# Designing a minibinder against a YadA-like membrane anchor

A lone tryptophan sits at the start of a β-strand in the target, the trimeric autotransporter adhesin YadA-like C-terminal membrane anchor domain-containing protein of Dialister micraerophilus. The starting design, a 64-residue minibinder, pairs its own strand with this one and lays two helices against the neighboring hydrophobic side chains.

Target sequence: MSKLVKGMNFGIAKLDNKINRVRSGAAALAALKPLEFDPEDKWDVAVGYGNYMGANSLALGAFYRPNENTMFSLGGSFGDGENIINVGLSMKVGKGIQRFISKAEMANRIVEQDAEIAQLKAKDAQREAEIKALREKDEQRELQMKEILKKLNMA

Starting binder: SYLEEIAEEATDFLIEAIKNPEGGTAASFNIRAASAEEAEELIRILRREMRRLMRVVREARESN

This is the structural model for those sequences.
């Protein structure tokens, strides 16, 4: 085999290894995913691992979510001779998210429903008291009628 | 420290992923931080540990 052909094969193998390390780095970065928004703990730190054709890469990222609709991201990958950095901004836009009721809106709905239930219970108690009063009135009228009938039939 | 213990758990996760890459080419481990200061400290610790891990992996490959 000629020296030129061996040199070309050596160069192709080196390029293949570099491509595999880059792809494994991309896989590691792609594994970095934020946790769900938490209003008290707005930072996430994540680590990732990627493998491609035997090449291994690690990734480290940070996510900051100041609110439900906004996220900043920063990530970096670690590979021999190649470091990759990414930065991102993600935002919710439009009314398409209306089908996902926020936790704050759900809490408000629960409070409103609890108030409505309390109101209905008070109404039911009032209605039962009115029914009871009407029944007692009816019993009194029946007793009065029987007394009147007794007096009329006395002979 | 508390943060060092979490970093050790993340490192153990990464070691297992490297040793046994079954079923997937990507894995992740997340840690929630209460403040920017905690996040910075975690990043500093994890960066150091991950660089050490990659050095060990590289050296093992070269000795084979």
């Amino acid at each position: 085999m000629s020296k030129l052909v061996k040199g070309m094969n050596f160069g192709i193998a080196k390029l293949d290894n570099k491509i595999n390390r880059v792809r494994s780095g991309a896989a590691a970065l792609a594994a970095l995913k934020p946790l769900e928004f938490d209003p008290e703990d707005k930072w996430d730190v994540a680590v990732g691992y990627g493998n491609y054709m035997g090449a291994n890469s690690l990734a480290l990222g940070a996510f900051y979510r100041p609110n439900e609709n906004t996220m900043f991201s920063l990530g970096g990958s670690f590979g021999d001779g190649e470091n990759i950095i990414n930065v991102g901004l993600s935002m919710k836009v439009g009314k398409g998210i209306q089908r996902f009721i926020s936790k704050a809106e759900m809490a408000n709905r629960i409070v409103e429903q609890d108030a409505e239930i309390a109101q209905l219970k008070a109404k039911d108690a009032q209605r039962e008291a009115e029914i009871k009063a009407l029944r007692e009135k009816d019993e009194q009228r029946e007793l009065q009628m029987k007394e009147i009938l007794k007096k009329l039939n006395m002979a | 420290s508390y943060l060092e213990e979490i970093a050790e758990e993340a490192t153990d996760f990464l070691i297992e992923a490297i040793k046994n890459p079954e079923g997937g080419t990507a894995a992740s481990f997340n840690i929630r931080a209460a403040s920017a200061e905690e996040a910075e400290e975690l990043i500093r610790i994890l960066r150091r540990e991950m660089r050490r891990l990659m050095r060990v992996v590289r050296e093992a490959r070269e000795s084979n």

All structures here are computer models, and all effects on binding are predicted from them rather than measured. Each round makes substitutions in the binder and compares the result with the reference, the best design so far.

## Round 1: I18Q, R32E, L42F, L46K

Binder Ile18 rests on target Tyr49, Leu42 on Val45, and Leu46 on Val47 and Leu60. Binder Arg32 lies along an acidic target loop and forms a salt bridge with Asp44.

The variant ranks lower and is dropped, with no reliable placement on the target. Glutamate facing acids and lysine among hydrophobic residues are both plausible causes.

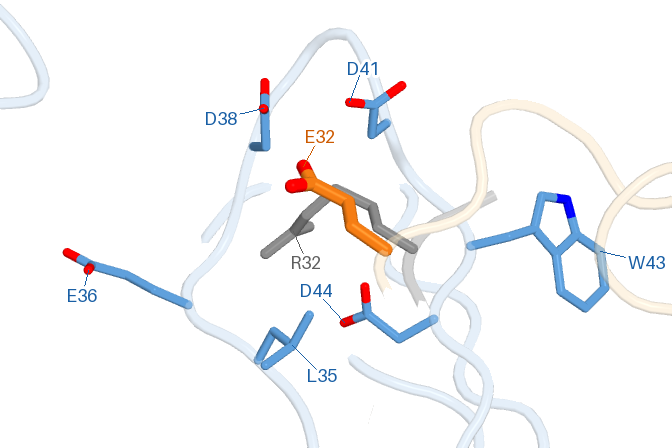
R32E near target Asp38, Asp41 and Asp44, with the old side chain gray, the new one orange and target residues blue. In every panel, a dashed line is a polar contact in that particular model; a bond that most other predictions lack is treated as absent in the text.

## Round 2: A26V, F29D, S35A, A39R

The binder's Phe29 pairs its backbone with target Val47, and its Ala39 sits against Trp43. Ala26 grazes target Ala27, Ala31 and Tyr49, while Ser35 grazes Trp43.

This set is predicted to destabilize the complex and is discarded. Its binding geometry is uncertain, but the new charges may suit their nonpolar surroundings poorly.

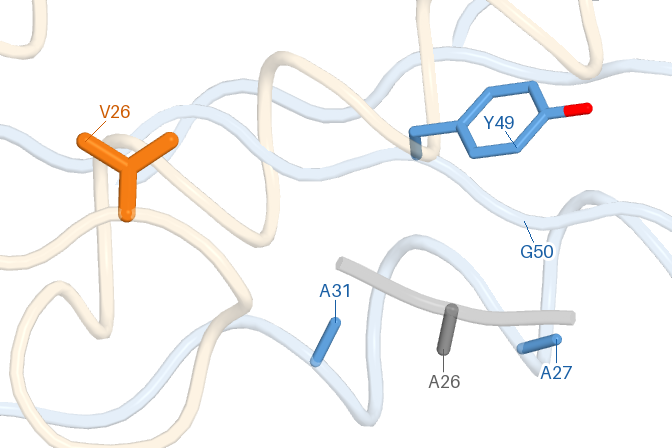
A26V overlaid on the earlier pose, near target Ala27, Ala31 and Tyr49.

## Round 3: R58F

Arg58, in the binder's second helix, only brushes target Asp80.

The ranking hardly moves, so the reference stays. Phenylalanine finds no lasting partner. Binder Val57 gains contact with target Asn56, while Leu14 and Ala17 in the first helix lose their packing.

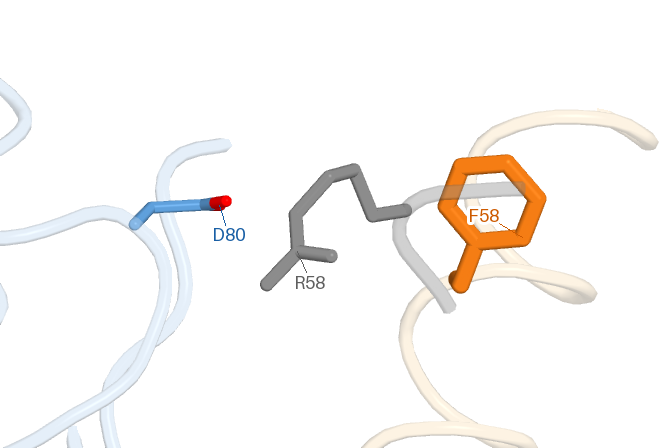
R58F beside target Asp80.

## Round 4: L14H

Leu14, in the binder's first helix, leans on target Val47 and Leu58.

Histidine ranks about level and is not kept. It makes no consistent contact, and the helix loses its packing on target Tyr49. New contacts from binder Asp12 and Asn30 may compensate.

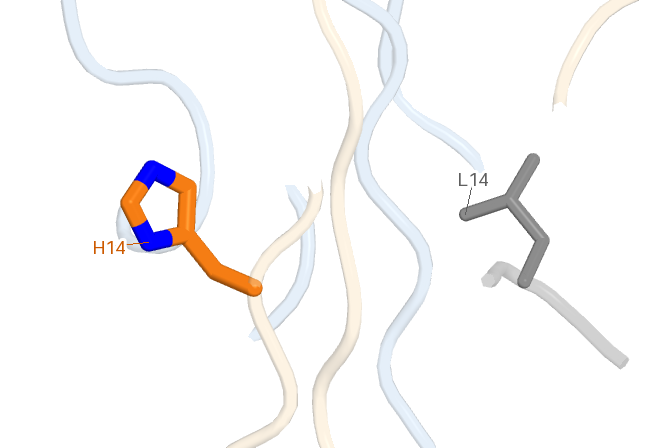
L14H, with the old binder overlaid on the new pose.

## Round 5: R58A

Alanine trims away the binder arginine that skims target Asp80.

The ranking is essentially unchanged and the reference stands, though this variant's pose is uncertain. Together with round 3, this suggests Arg58 contributes little at this stage.

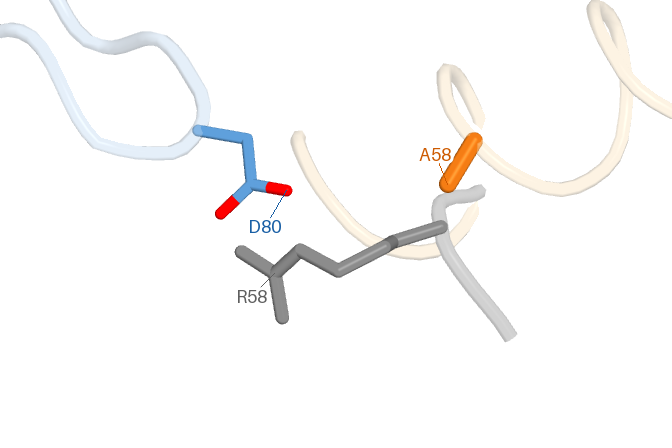
R58A overlaid on the earlier pose, beside target Asp80.

## Round 6: A33V

Ala33 ends the binder's strand, hydrogen bonding backbone to backbone with target Trp43.

Valine makes no real difference to the ranking and is set aside. It keeps the pairing and adds packing on Trp43, perhaps offset by binder Ile43 losing touch with target Leu60.

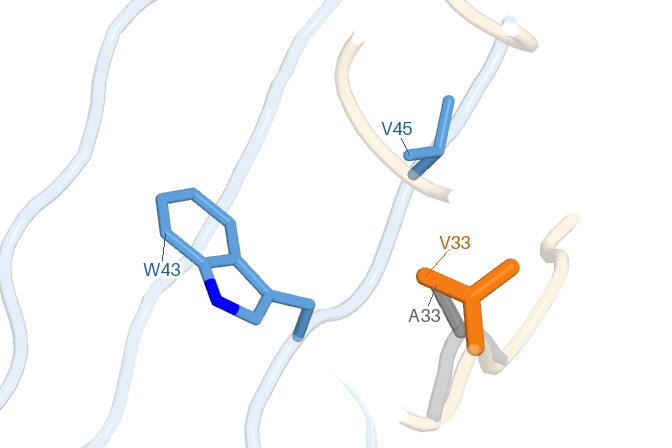
A33V near target Trp43 and Val45, with the old binder overlaid on the new pose.

## Round 7: L14A, A27S, R32L, L42M

Binder Leu14 and Leu42 cover target valines, Ala27 pairs with the backbone of target Tyr49, and Arg32 bridges to target Asp44.

Together the substitutions rank lower and are abandoned. No dependable pose emerges. Losing the positive charge beside the acidic loop could matter, but that change is not tested alone.

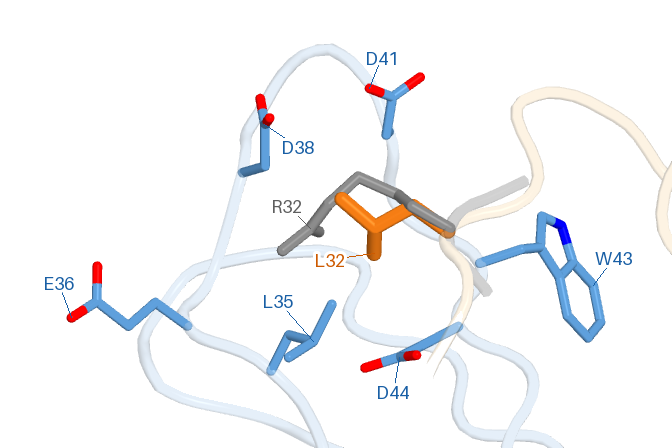
R32L near target Leu35, Asp38, Asp41 and Asp44.

## Round 8: A10G, A17E, A39R, L46N

In the binder's helices, Ala10 lightly touches target Val47, Ala17 meets Tyr49, Ala39 meets Trp43, and Leu46 covers Val47 and Leu60.

The prediction is a less stable complex, so the reference holds. The variant cannot be placed with confidence. Polar groups probably sit badly on this hydrophobic face, and glycine may weaken the helix.

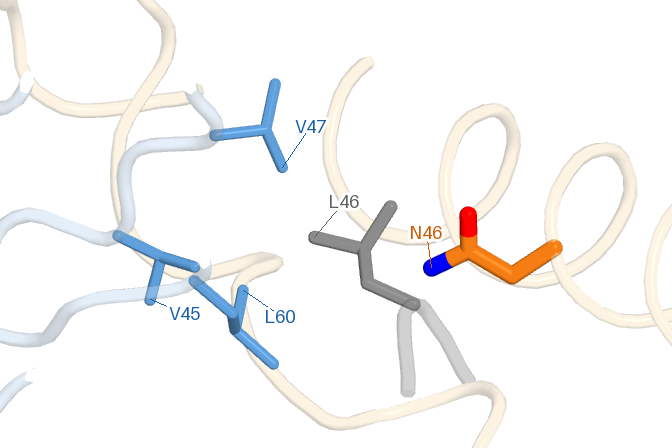
L46N overlaid on the earlier pose, near target Val45, Val47 and Leu60.

## Round 9: A33L

Binder Ala33, the backbone partner of target Trp43, now becomes leucine.

This design ranks higher and becomes the reference. Backbone pairing extends to target Lys42, and binder Arg61 gains a salt bridge with target Asp80. Leucine, longer than valine and branched farther from the backbone, may seat the strand's end better.

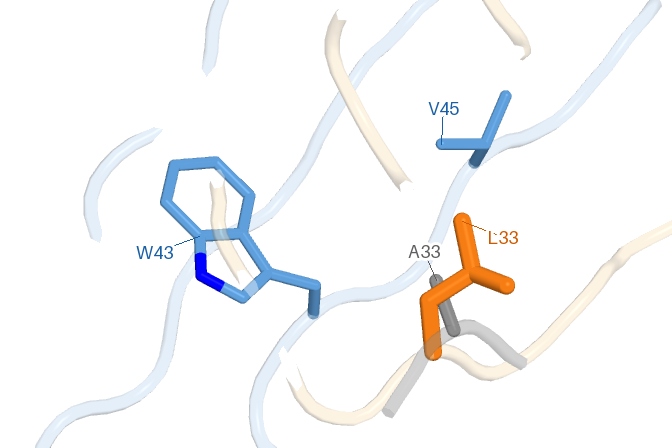
A33L beside target Trp43 and Val45.

## Round 10: N30T

Asn30, midway along the binder's strand, hydrogen bonds to the backbone of target Lys33 and touches Leu35.

Threonine is predicted to stabilize the complex and is carried forward. It preserves those contacts and adds packing on target Asp44 and Ala46, although binder Met54 leaves target Asn56. Threonine probably fits because it favors strands and offers both a hydroxyl and a methyl group.

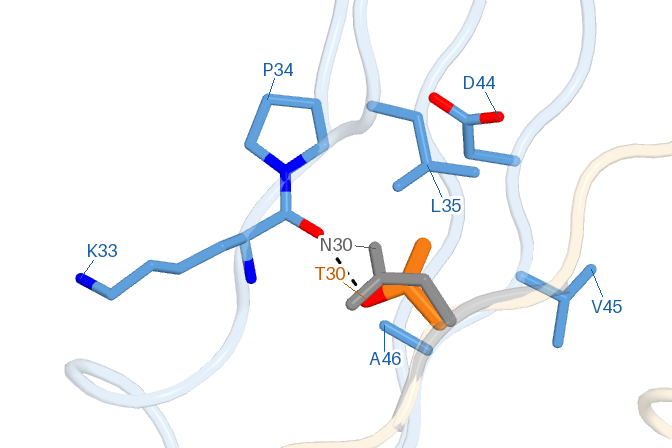
N30T among target Lys33, Leu35, Asp44 and Ala46.

## Round 11: S28G, A34S, V57I, R61K

Binder Ser28 touches target Ala31 and hydrogen bonds to its backbone. In this comparison, Ala34 only skims the target around Asp41, Arg61 skims Gly54 and Asn56, and Val57 has no regular partner.

The combination ranks higher and is adopted. Gly28 gives up the hydrogen bond, but Ser34 settles against target Asp41 and Ile57 against Asn56. Lys61 bonds to the backbone of target Gly54 and pairs with Asp80. These peripheral gains may outweigh the loss, though no single substitution can be credited.

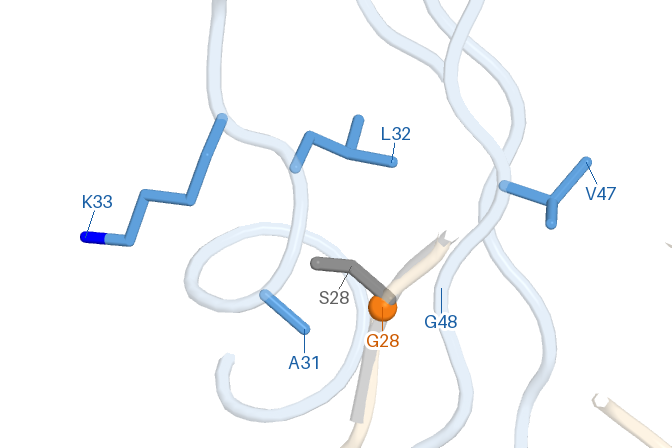
S28G near target Ala31, Val47 and Gly48.

## Round 12: A27Y, L33D, A36W, M50Q

Binder Ala27 and Leu33 pair with the target strand, Leu33 also touching Val45. Ala36 meets target Trp43, and Met50 spans target Val47, Leu58, Ala59, Leu60 and Phe78.

The result ranks far lower and is rejected, with no trustworthy pose. Polar replacements for Leu33 and Met50 could spoil hydrophobic packing, and the new aromatics could crowd the interface.

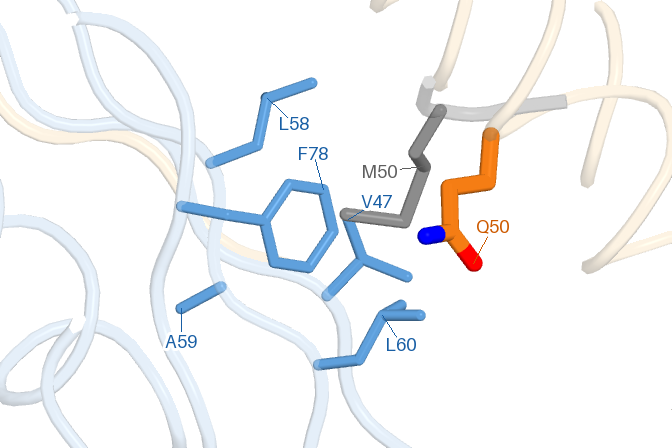
M50Q among target Val47, Leu58, Leu60 and Phe78.

## Round 13: A36P

Ala36 starts the binder's second helix, against target Trp43.

Proline ranks lower, leaving the reference in place. Binder positions 36 and 39 both lose Trp43, although Leu33 gains it, and Leu14 loses its contacts too. In this sequence, the rigid ring may shift how the helix sits.

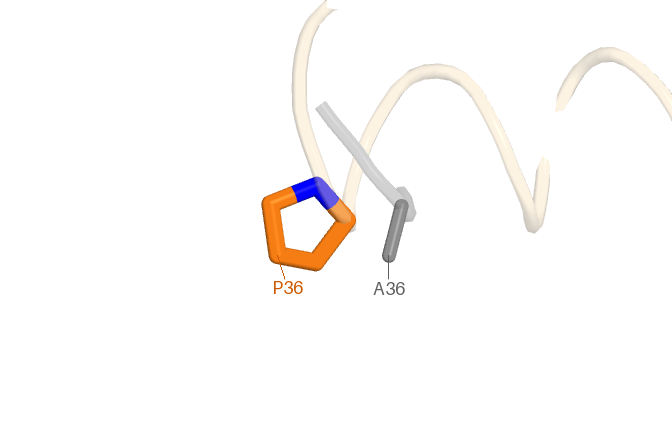
A36P, with the old binder overlaid on the new pose.

## Round 14: I31L

Ile31 in the binder's strand pairs with the backbone of target Val45.

The swap is predicted to destabilize the complex and is not retained. The pairing survives and some packing is gained elsewhere, but binder Leu14 disengages and Arg32 loses a salt bridge to target Asp38. Isoleucine's β-branching may hold the strand in better shape.

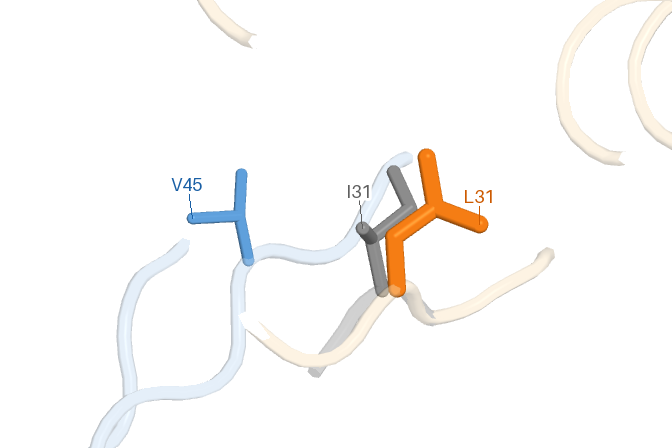
I31L beside target Val45.

## Round 15: T30N, L33I, S34A, I57V

Binder Thr30 contacts target Lys33, Leu35, Asp44 and Ala46. Leu33 engages target Trp43 and Val45, Ser34 touches Asp41, and Ile57 touches Asn56.

Ranking far lower, this variant is dropped, and its pose is unresolved. Three substitutions undo adopted changes, including the individually favorable Thr30, which probably explains part of the fall.

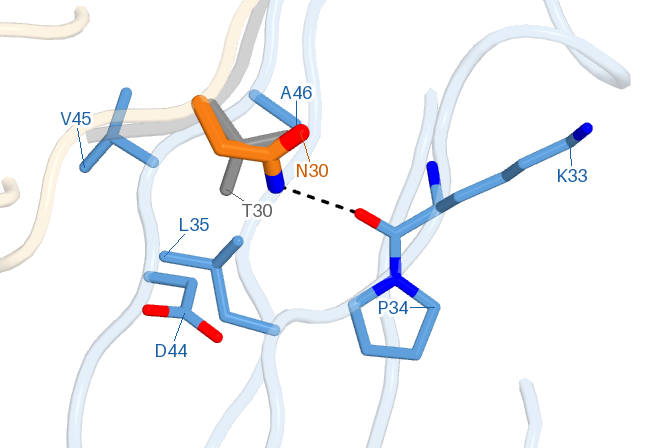
T30N among target Lys33, Leu35, Asp44 and Ala46.

## Round 16: E22Q

Glu22 lies in a binder loop without a persistent target contact.

The two designs rank about equally, and the reference remains. Glutamine is similarly unengaged, so this charge seems unimportant. Elsewhere, binder Met54 loses contact with target Phe78.

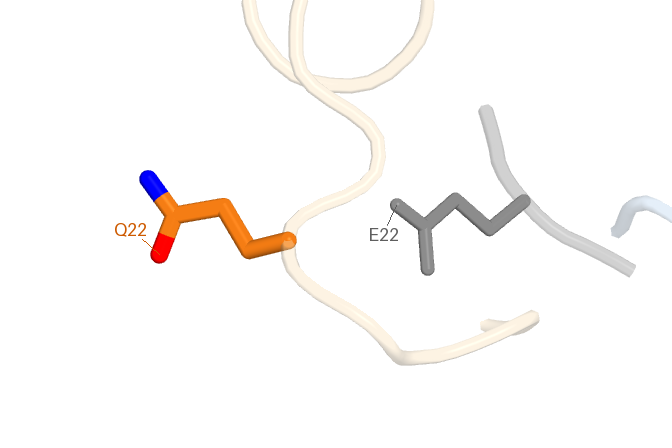
E22Q, with the old binder overlaid on the new pose.

## Round 17: A17V, P21A, F29Y, A36P

Binder Ala17 touches target Tyr49, while Pro21 in the following loop has no stable partner. Phe29 pairs with target Val47, and Ala36 rests on Trp43.

This set ranks higher and takes over as the reference. Val17 and Ala21 both meet target Tyr49, and Tyr29 keeps the backbone pairing, though some helix packing is lost elsewhere. Fuller coverage of Tyr49 may help. Pro36, unfavorable alone, now contacts Trp43, so either its effect depends on context or its companions outweigh it.

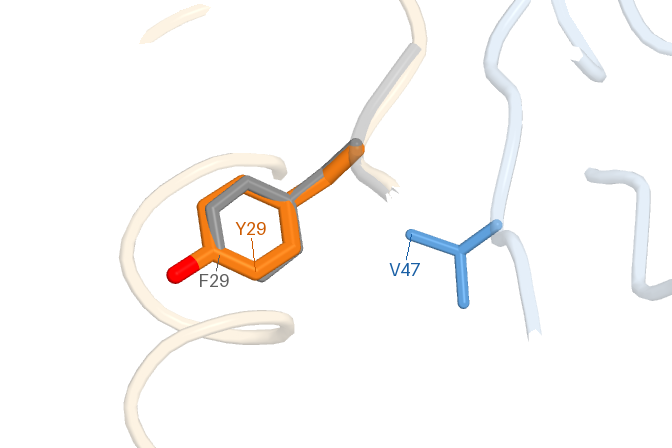
F29Y beside target Val47.

## Round 18: S35T

Ser35, in the loop after the binder's strand, makes only glancing contact with target Trp43.

Threonine leaves the ranking about where it was and is not adopted. It stays just as marginal, while binder Ser34 trades packing on target Asp41 for a hydrogen bond.

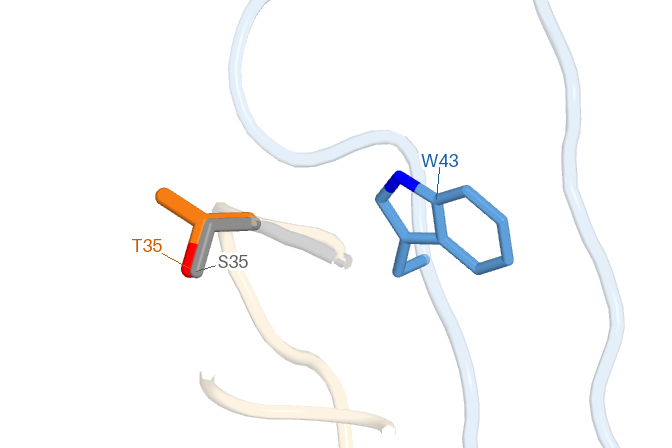
S35T beside target Trp43.

## What this target wants

The best design comes from round 17. It carries A17V, P21A, S28G, F29Y, N30T, A33L, A34S, A36P, V57I and R61K, ranks far higher than the start, and has a confidently modelled interface.

Final binder: SYLEEIAEEATDFLIEVIKNAEGGTAAGYTIRLSSPEEAEELIRILRREMRRLMRVIREAKESN

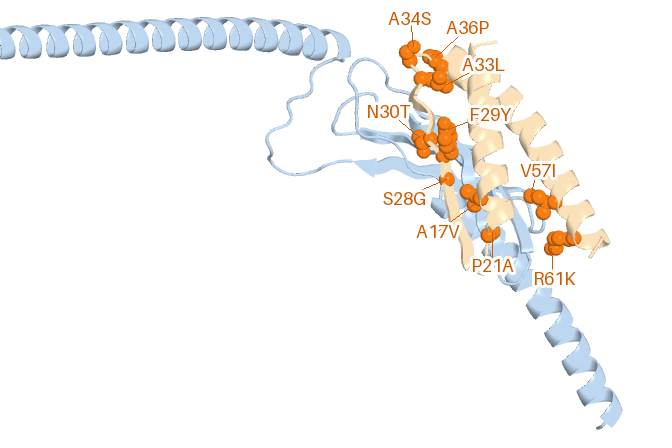
The final complex, with the target pale blue, the binder pale orange and side chains that differ from the start as orange spheres.

The predictions favor a binder strand, residues 24 to 33, paired with the target's backbone from Asn51 to Trp43. Single substitutions give the clearest preferences: threonine over asparagine at 30, isoleucine over leucine at 31, and leucine over alanine or valine at 33.

Around that strand, the favored models place nonpolar binder residues 17, 18 and 21 against target Tyr49. Binder Leu42, Ile43, Leu46 and Met50 cover the target's hydrophobic face, including Val45, Val47 and Leu60. Positive side chains at binder positions 32 and 61 meet target Asp44 and Asp80.

The predictions disfavor charged or polar replacements at binder positions 33, 39, 46 and 50, as well as the loss of Arg32, although these warnings all rest on substitutions made in groups.